# Designing a minibinder against an archaeal OB-fold protein

A tryptophan sits on a strand of this target, offering a broad aromatic surface in a site otherwise rich in arginine and lysine. The target is an Ssb-like OB fold domain-containing protein from Candidatus Bathyarchaeota archaeon, and the binder is a helical protein of 74 residues.

Target sequence: MPTPQPLEQERYQKKQQIDNLRFGMKGIDVKAKIVEVPPIKPGITRWGTECYVSNAMIADETGSIRLSLWNKQIDKVRVGDEVELTNCSVSRFAGQPQLRLRRKSTMSVINHLQREAS

Starting binder: GGGMSPADQMIFFEIIDLADEKDLKEAAKLLVGLDLKMFKAYVKEQNYGDIEKDIKKVIALAKKMKAALAKKAS

Predicted complex (target, then binder):
Amino acid sequence: MPTPQPLEQERYQKKQQIDNLRFGMKGIDVKAKIVEVPPIKPGITRWGTECYVSNAMIADETGSIRLSLWNKQIDKVRVGDEVELTNCSVSRFAGQPQLRLRRKSTMSVINHLQREAS
Amino acid sequence: GGGMSPADQMIFFEIIDLADEKDLKEAAKLLVGLDLKMFKAYVKEQNYGDIEKDIKKVIALAKKMKAALAKKAS
């Protein structure tokens, strides 16, 4: 058994850069900036429930990827926000890679507060 | 646009997540009301190797549920 390492090494193992994402990956943590949130696409399930999707674009220093945002998730972000995502999956849609939040995933908007001393 | 609506995409994701969590009956319940051919094509495109057996079980369960509902409705 390898010796336990500090928390920083654990975060490194889970956190991925966007250019390393491949179809089929899951349990991925990503930190990225929201660079595009297209107009929502509405839909209705066969049970009559309304649903909404926006296939946002997120980016880090290595690349960009689409992020599927659903329903209330769409309202949580704006272009320019930095987000921290946990437990994501990479899927394929129309031949393109796409990052999505799973049921137990989290998305947090990170605001790096800079307070004036004066 | 095209062949898969936002509603279908959202529910397909949920079915896959439930299958991955071994909630096969719940996954199948969601699939019953959807286009099975479209779901099969979606799964084939994704190549979900690690949960392929679970997804096959979900499809089989959904087929059984669809058949039972069709008999009851006739």

However plausible they look, all structures and binding effects here are computed, not measured. Each mutant is made from, and compared with, the current lead, meaning the best design so far. The first lead is the starting binder, which the calculation cannot place reliably on the target.

## D23N

D23N is predicted to be neutral. The swap removes a negative charge from a binder loop, but the binder still has no dependable position, leaving no contacts to interpret. The starting design remains the lead.

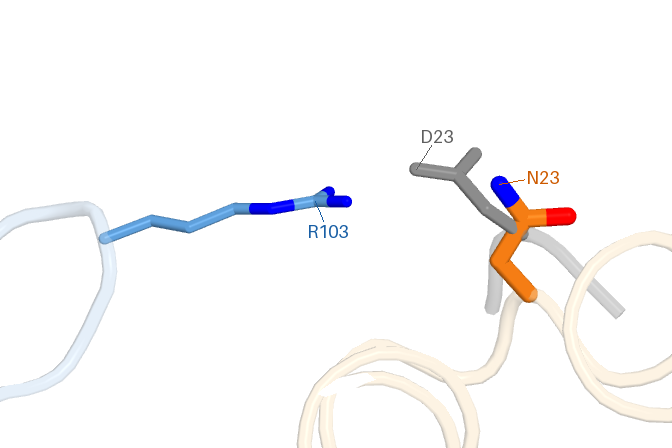
D23N near the target's Arg103, with the old side chain gray, the new one orange and target residues blue. These views use one predicted model apiece and draw its polar contacts as dashes; the text follows the consensus of the predictions, so the two can differ.

## M10Y+L18Y

This pair is predicted to improve binding and becomes the current lead. A defined complex emerges, with both tyrosines on helix 1: Tyr10 rests against the target's Trp70, and Tyr18 against its Arg103. Aromatic rings suit both a tryptophan and an arginine's flat charged group, though either swap could be responsible.

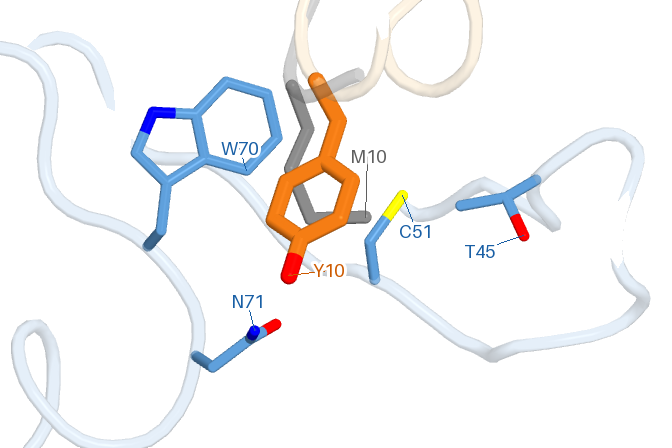
M10Y with the target's Thr45, Cys51, Trp70 and Asn71.

## F13A+D17E

Predicted affinity decreases with F13A+D17E, and the binder's placement becomes uncertain. In the lead, Phe13 lies against the target's Ser91 and Arg100. Asp17, a turn further along helix 1, forms a salt bridge with Arg100, touches Arg102 and Arg103, and hydrogen-bonds to Arg103's backbone. Losing the ring or lengthening the acid could each upset this arrangement.

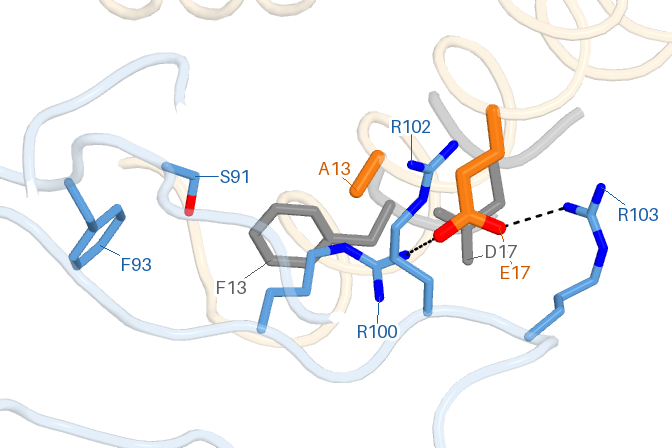
F13A and D17E with the target's Ser91, Phe93, Arg100, Arg102 and Arg103.

## D8S+D17K

D8S+D17K is predicted to be severely damaging. No reliable complex remains. Serine gives up the salt bridge from the binder's Asp8 to the target's Arg46, while Lys17 brings positive charge to an arginine cluster. Repulsion is a likely contributor, but the swaps cannot be separated.

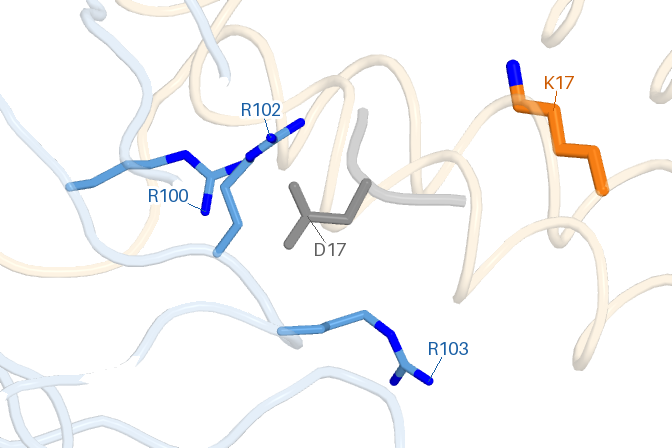
D17K laid onto the lead's pose, beside the target's Arg100, Arg102 and Arg103.

## Q9V+E45W+D50Q

The calculation strongly disfavors this mutant and cannot dock it convincingly. In the lead, Gln9 of helix 1 contacts the target's Trp70 and Phe93, Glu45 of helix 3 lies against Arg92 and bonds to it through the binder's backbone, and the loop residue Asp50 pairs with Lys26. Valine's shorter reach, tryptophan's bulk or the lost charge could each matter.

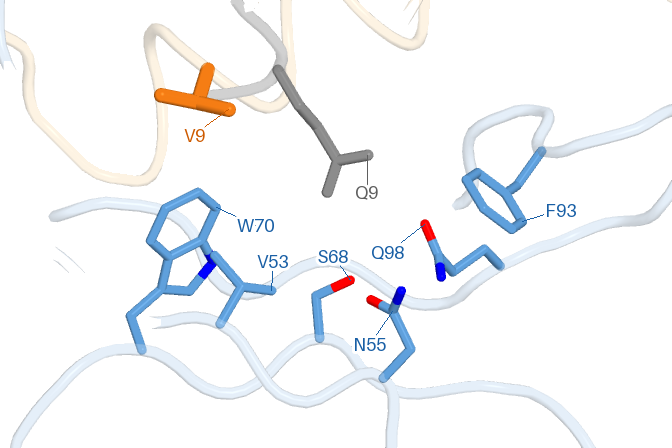
Q9V among target residues including Val53, Trp70 and Phe93.

## E21Y+L34Q+D50L

These swaps are predicted to impair binding greatly, and the docking again becomes unreliable. The binder loses the acids that paired with the target's Arg103 (Glu21, helix 1) and Lys26 (Asp50), whereas the loop residue Leu34 only grazes Arg46 in the lead. Lost charge complementarity is the likelier explanation.

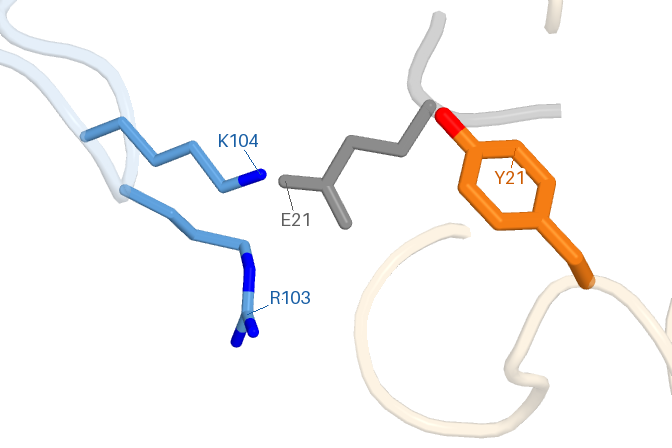
E21Y laid onto the lead's pose, beside the target's Arg103 and Lys104.

## P6I+E14Q+G33Q

Predicted affinity increases, making this mutant the current lead. Early in helix 1, Pro6 touches only the target's Val53; Ile6 also reaches Lys41, Pro42, Gly43 and Trp70. On helix 2, Gln33 lies against Trp47, replacing a glycine whose backbone bonded to Arg46. The binder's Tyr10 gains contact with Cys51 and a hydrogen bond to Asn71.

Gln14 gives up the former glutamate's salt bridge to Arg103, so that pairing appears dispensable here. Broader packing plausibly outweighs it, although no swap is tested alone.

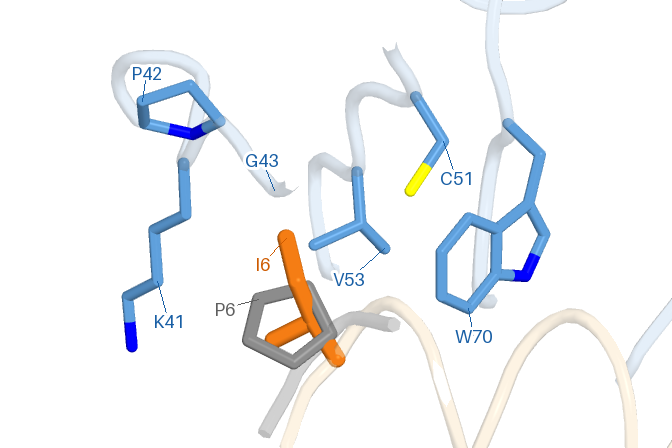
P6I with the target's Lys41, Pro42, Gly43, Val53 and Trp70.

## F13W

F13W is predicted to be advantageous and takes over as the lead. In the preceding lead, Phe13 touches the target's Trp70 and Arg100; Trp13 touches Ser91 and Arg100. The larger ring may cover the arginine better. The binder's Asp20 loses some packing against Lys26, yet this single swap still comes out ahead.

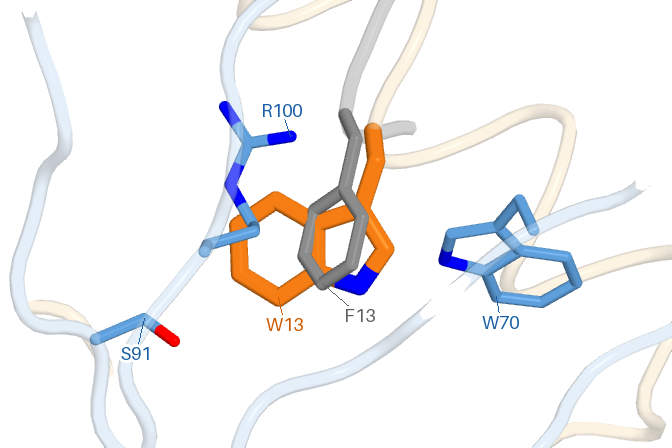
F13W with the target's Trp70, Ser91 and Arg100.

## D20E

D20E is disfavored by the calculation. Like aspartate, glutamate at this helix 1 position bridges to the target's Lys26 and Arg102, and it adds packing against Lys26. Elsewhere, the binder's Trp13 trades Ser91 for Ser68, Trp70 and Gln98, while Glu21 loses packing against Arg103. The longer acid may nudge the helix, but the contacts do not clearly explain the decline.

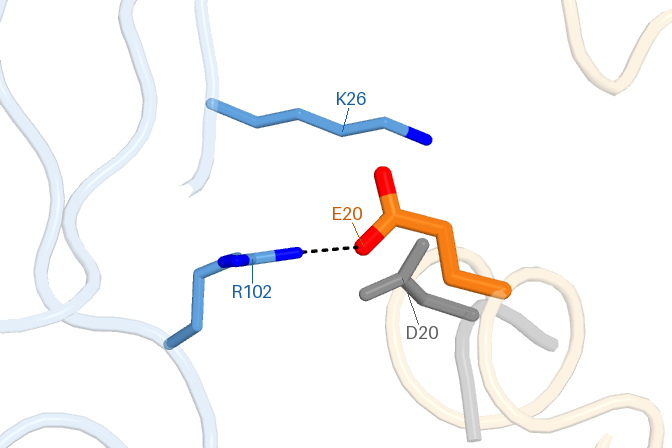
D20E with the target's Lys26 and Arg102.

## W13F+E45D+I51K

This combination is predicted to be deleterious. Phe13 keeps the target's Arg100 but exchanges Ser91 for Trp70, undoing an earlier gain. Asp45 retains only a faint contact with Arg92, losing glutamate's light touch on Ala94 and Gly95. In the binder's loop, Lys51 bonds to the backbone of Gly24 and presses against Lys26, which Ile51 only brushes. Neighboring Asp50 loses its bridge to Lys26, perhaps because of the added positive charge.

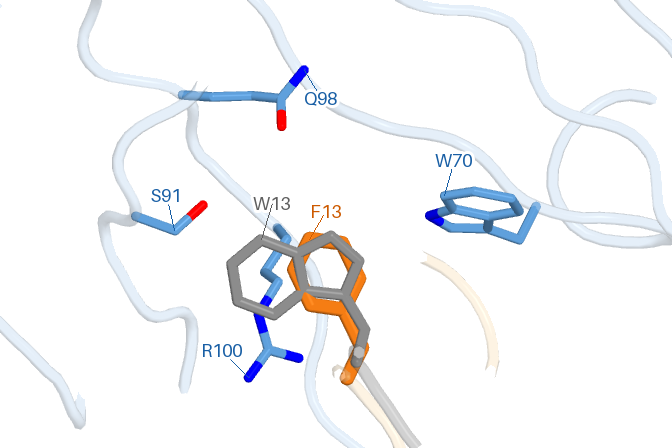
W13F with the target's Trp70, Ser91, Gln98 and Arg100.

## E26K

E26K is predicted to be tolerated, with no clear gain, so the lead stands. Neither side chain at this helix 2 position makes lasting contact with the target, which probably explains why the charge reversal matters so little. The binder's Tyr18 picks up a hydrogen bond to Arg103 without evident benefit.

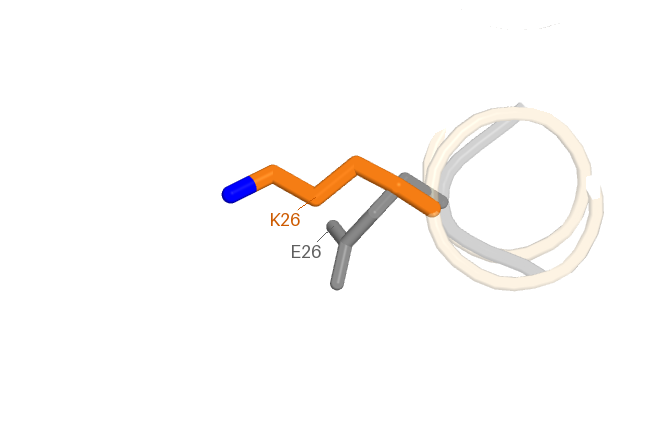
E26K, with no target residue close enough to be drawn.

## W13F+Y18L

Restoring these starting residues is predicted to impair binding. Phe13 contacts the target's Phe93 and Arg100 instead of Ser91 and Arg100, and Leu18 scarcely reaches Arg103, where tyrosine sits firmly. This fits a preference for broad rings against arginines, although the reversal at position 13 might account for the loss alone.

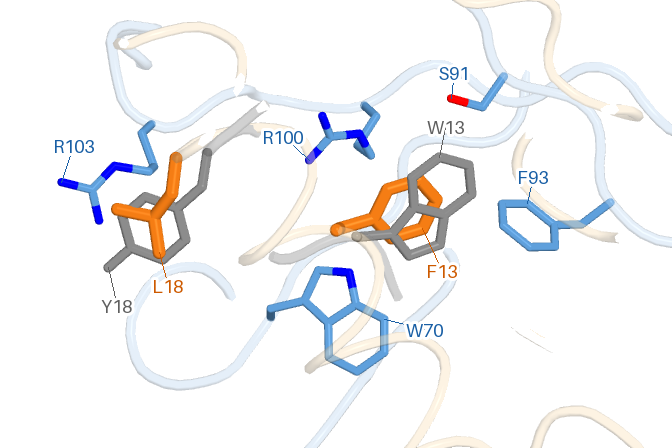
W13F and Y18L with the target's Trp70, Ser91, Phe93, Arg100 and Arg103.

## A7L+N47M

Predicted affinity decreases sharply. Ala7, on helix 1, nestles against the target's Ile44 and Thr45; leucine keeps only Thr45. The binder's loop position 47 has no persistent target contact as asparagine or methionine. Suspicion therefore falls on leucine, which may be too large for a close approach to the strand.

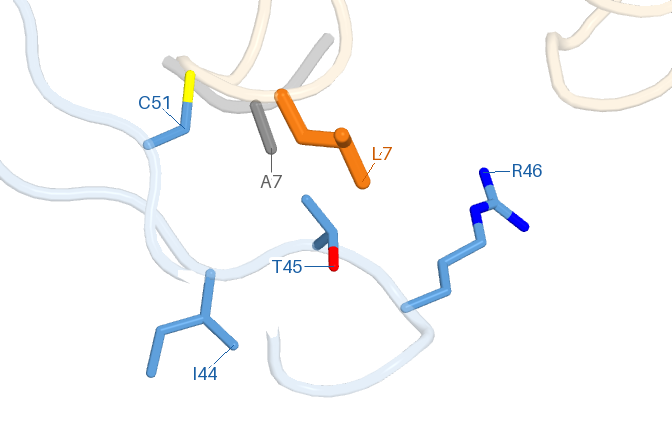
A7L with the target's Ile44, Thr45, Arg46 and Cys51.

## A7K+Q9N

A7K+Q9N is predicted to be highly deleterious, leaving no trustworthy complex. Lysine puts length and charge where alanine meets the target's Ile44 and Thr45, and asparagine shortens the side chain that reaches Trp70 and Phe93. Crowding and lost reach are both plausible.

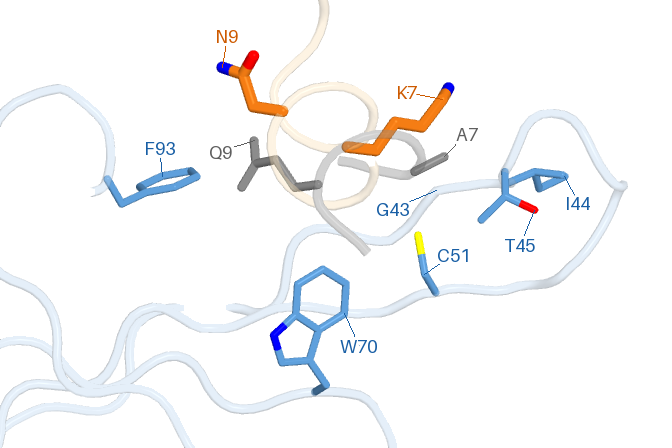
A7K and Q9N with target residues including Ile44, Thr45, Trp70 and Phe93.

## E45Y+N47G+E52A+A60K

The calculation favors this mutant, which becomes the current lead. In the preceding lead, Glu45 only skims the target's Arg92, Ala94 and Gly95. Tyr45 lies against Arg92, bonds to it through the binder's backbone, and hydrogen-bonds to the backbone of Gly95. Loop position 47 and helix 4 positions 52 and 60 make no sustained target contact before or after. Tyrosine is the likeliest contributor, but the others could act through the binder's fold.

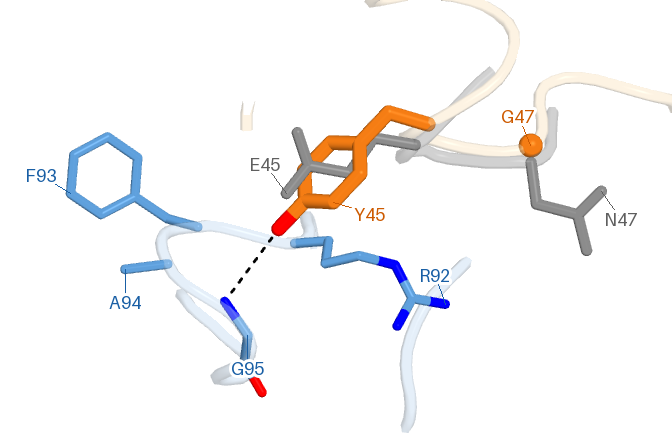
E45Y and N47G with the target's Arg92, Phe93, Ala94 and Gly95.

## D20E+D35K

Together these swaps are predicted to be neutral, and neither is kept. Glu20 again preserves the bridges to the target's Lys26 and Arg102 and adds packing against Lys26. In a binder loop, Lys35 loses aspartate's marginal contact with Arg46. D20E alone was disfavored earlier; either the changed lead or the second swap could explain the difference.

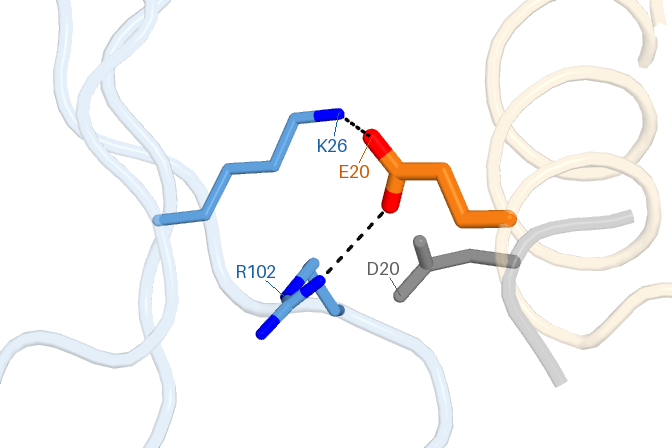
D20E with the target's Lys26 and Arg102.

## A7L+Q33L+Y45D

This mutant is predicted to impair binding severely. The binder shifts: Leu7 still touches the target's Ile44 and Thr45, but Ile6 loses Pro42 and Gly43, and Tyr10 loses its bond to Asn71. Leu33 lies against Arg46 and Trp47 without the lead's backbone bond to Arg46. Asp45 gives up tyrosine's hydrogen bonds and hardly meets Arg92. The shift fits crowding at position 7, though all three swaps may contribute.

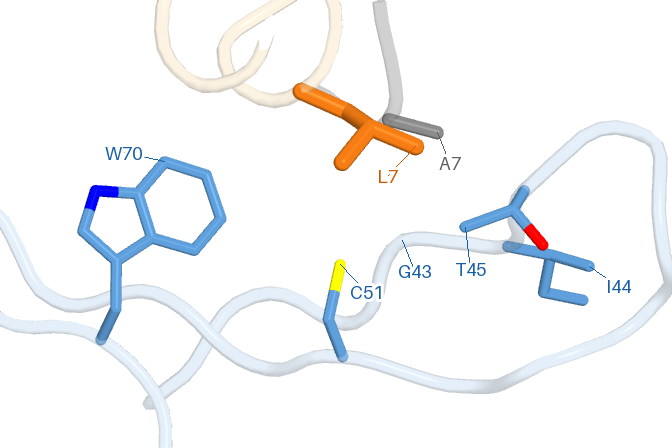
A7L with the target's Gly43, Ile44, Thr45, Cys51 and Trp70.

## D17Y

D17Y alone is predicted to be very damaging. The binder no longer docks reliably. Tyrosine cannot reproduce aspartate's salt bridge to the target's Arg100, and its bulk probably fits poorly beside Arg102 and the Arg103 backbone. Rings suit arginines elsewhere in this interface, but this spot appears to need a compact acid.

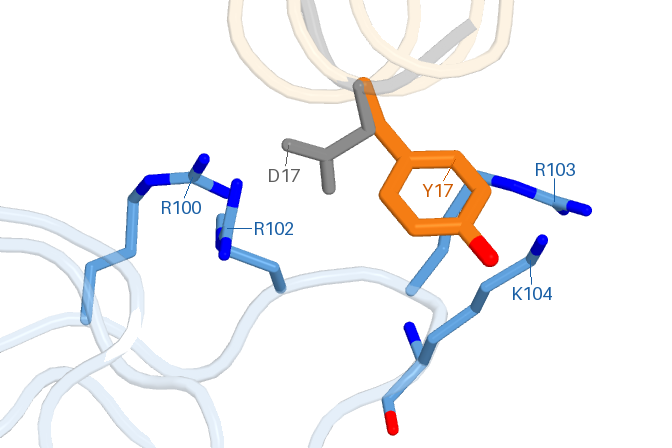
D17Y laid onto the lead's pose, beside the target's Arg100, Arg102, Arg103 and Lys104.

## The final design

The best design overall carries P6I+M10Y+F13W+E14Q+L18Y+G33Q+E45Y+N47G+E52A+A60K. It is predicted to bind far better than the start, with a confidently modelled interface.

Final binder: GGGMSIADQYIFWQIIDYADEKDLKEAAKLLVQLDLKMFKAYVKYQGYGDIAKDIKKVIKLAKKMKAALAKKAS

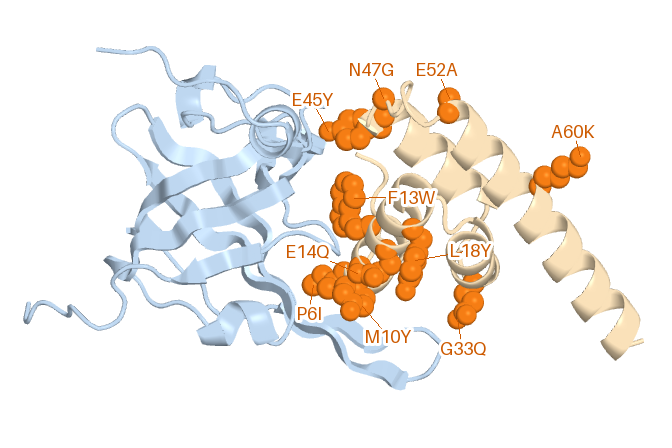
The final complex, with the target pale blue, the binder pale orange and side chains that differ from the start as orange spheres.

## What this target wants from a binder

The predictions favor an interface carried by helix 1, with packing at one end and acids at the other. The binder's Ile6, Gln9 and Tyr10 gather around the target's Trp70, while Ile11 and Gln33 meet Trp47. Position 7 seems to need a small side chain against Ile44 and Thr45, although larger ones are tried only alongside other swaps.

The best-isolated preferences are tryptophan over phenylalanine at binder position 13 and aspartate over tyrosine at 17, both beside the target's Arg100. The favored design also keeps Asp20 against Lys26 and Arg102, Glu21 against Arg103, and Asp50 against Lys26. Tyr18 covers Arg103, and Tyr45 and Gln46 of helix 3 engage Arg92.

The calculations argue against replacing Asp17, enlarging Ala7, shortening Gln9, shrinking the rings at 13 and 45, or removing the acids at 21 and 50, though most of this evidence comes from combined swaps. Lengthening Asp20 brings no predicted gain. Charge appears to matter by location: reversing it at binder position 26, away from the interface, is predicted to be tolerated.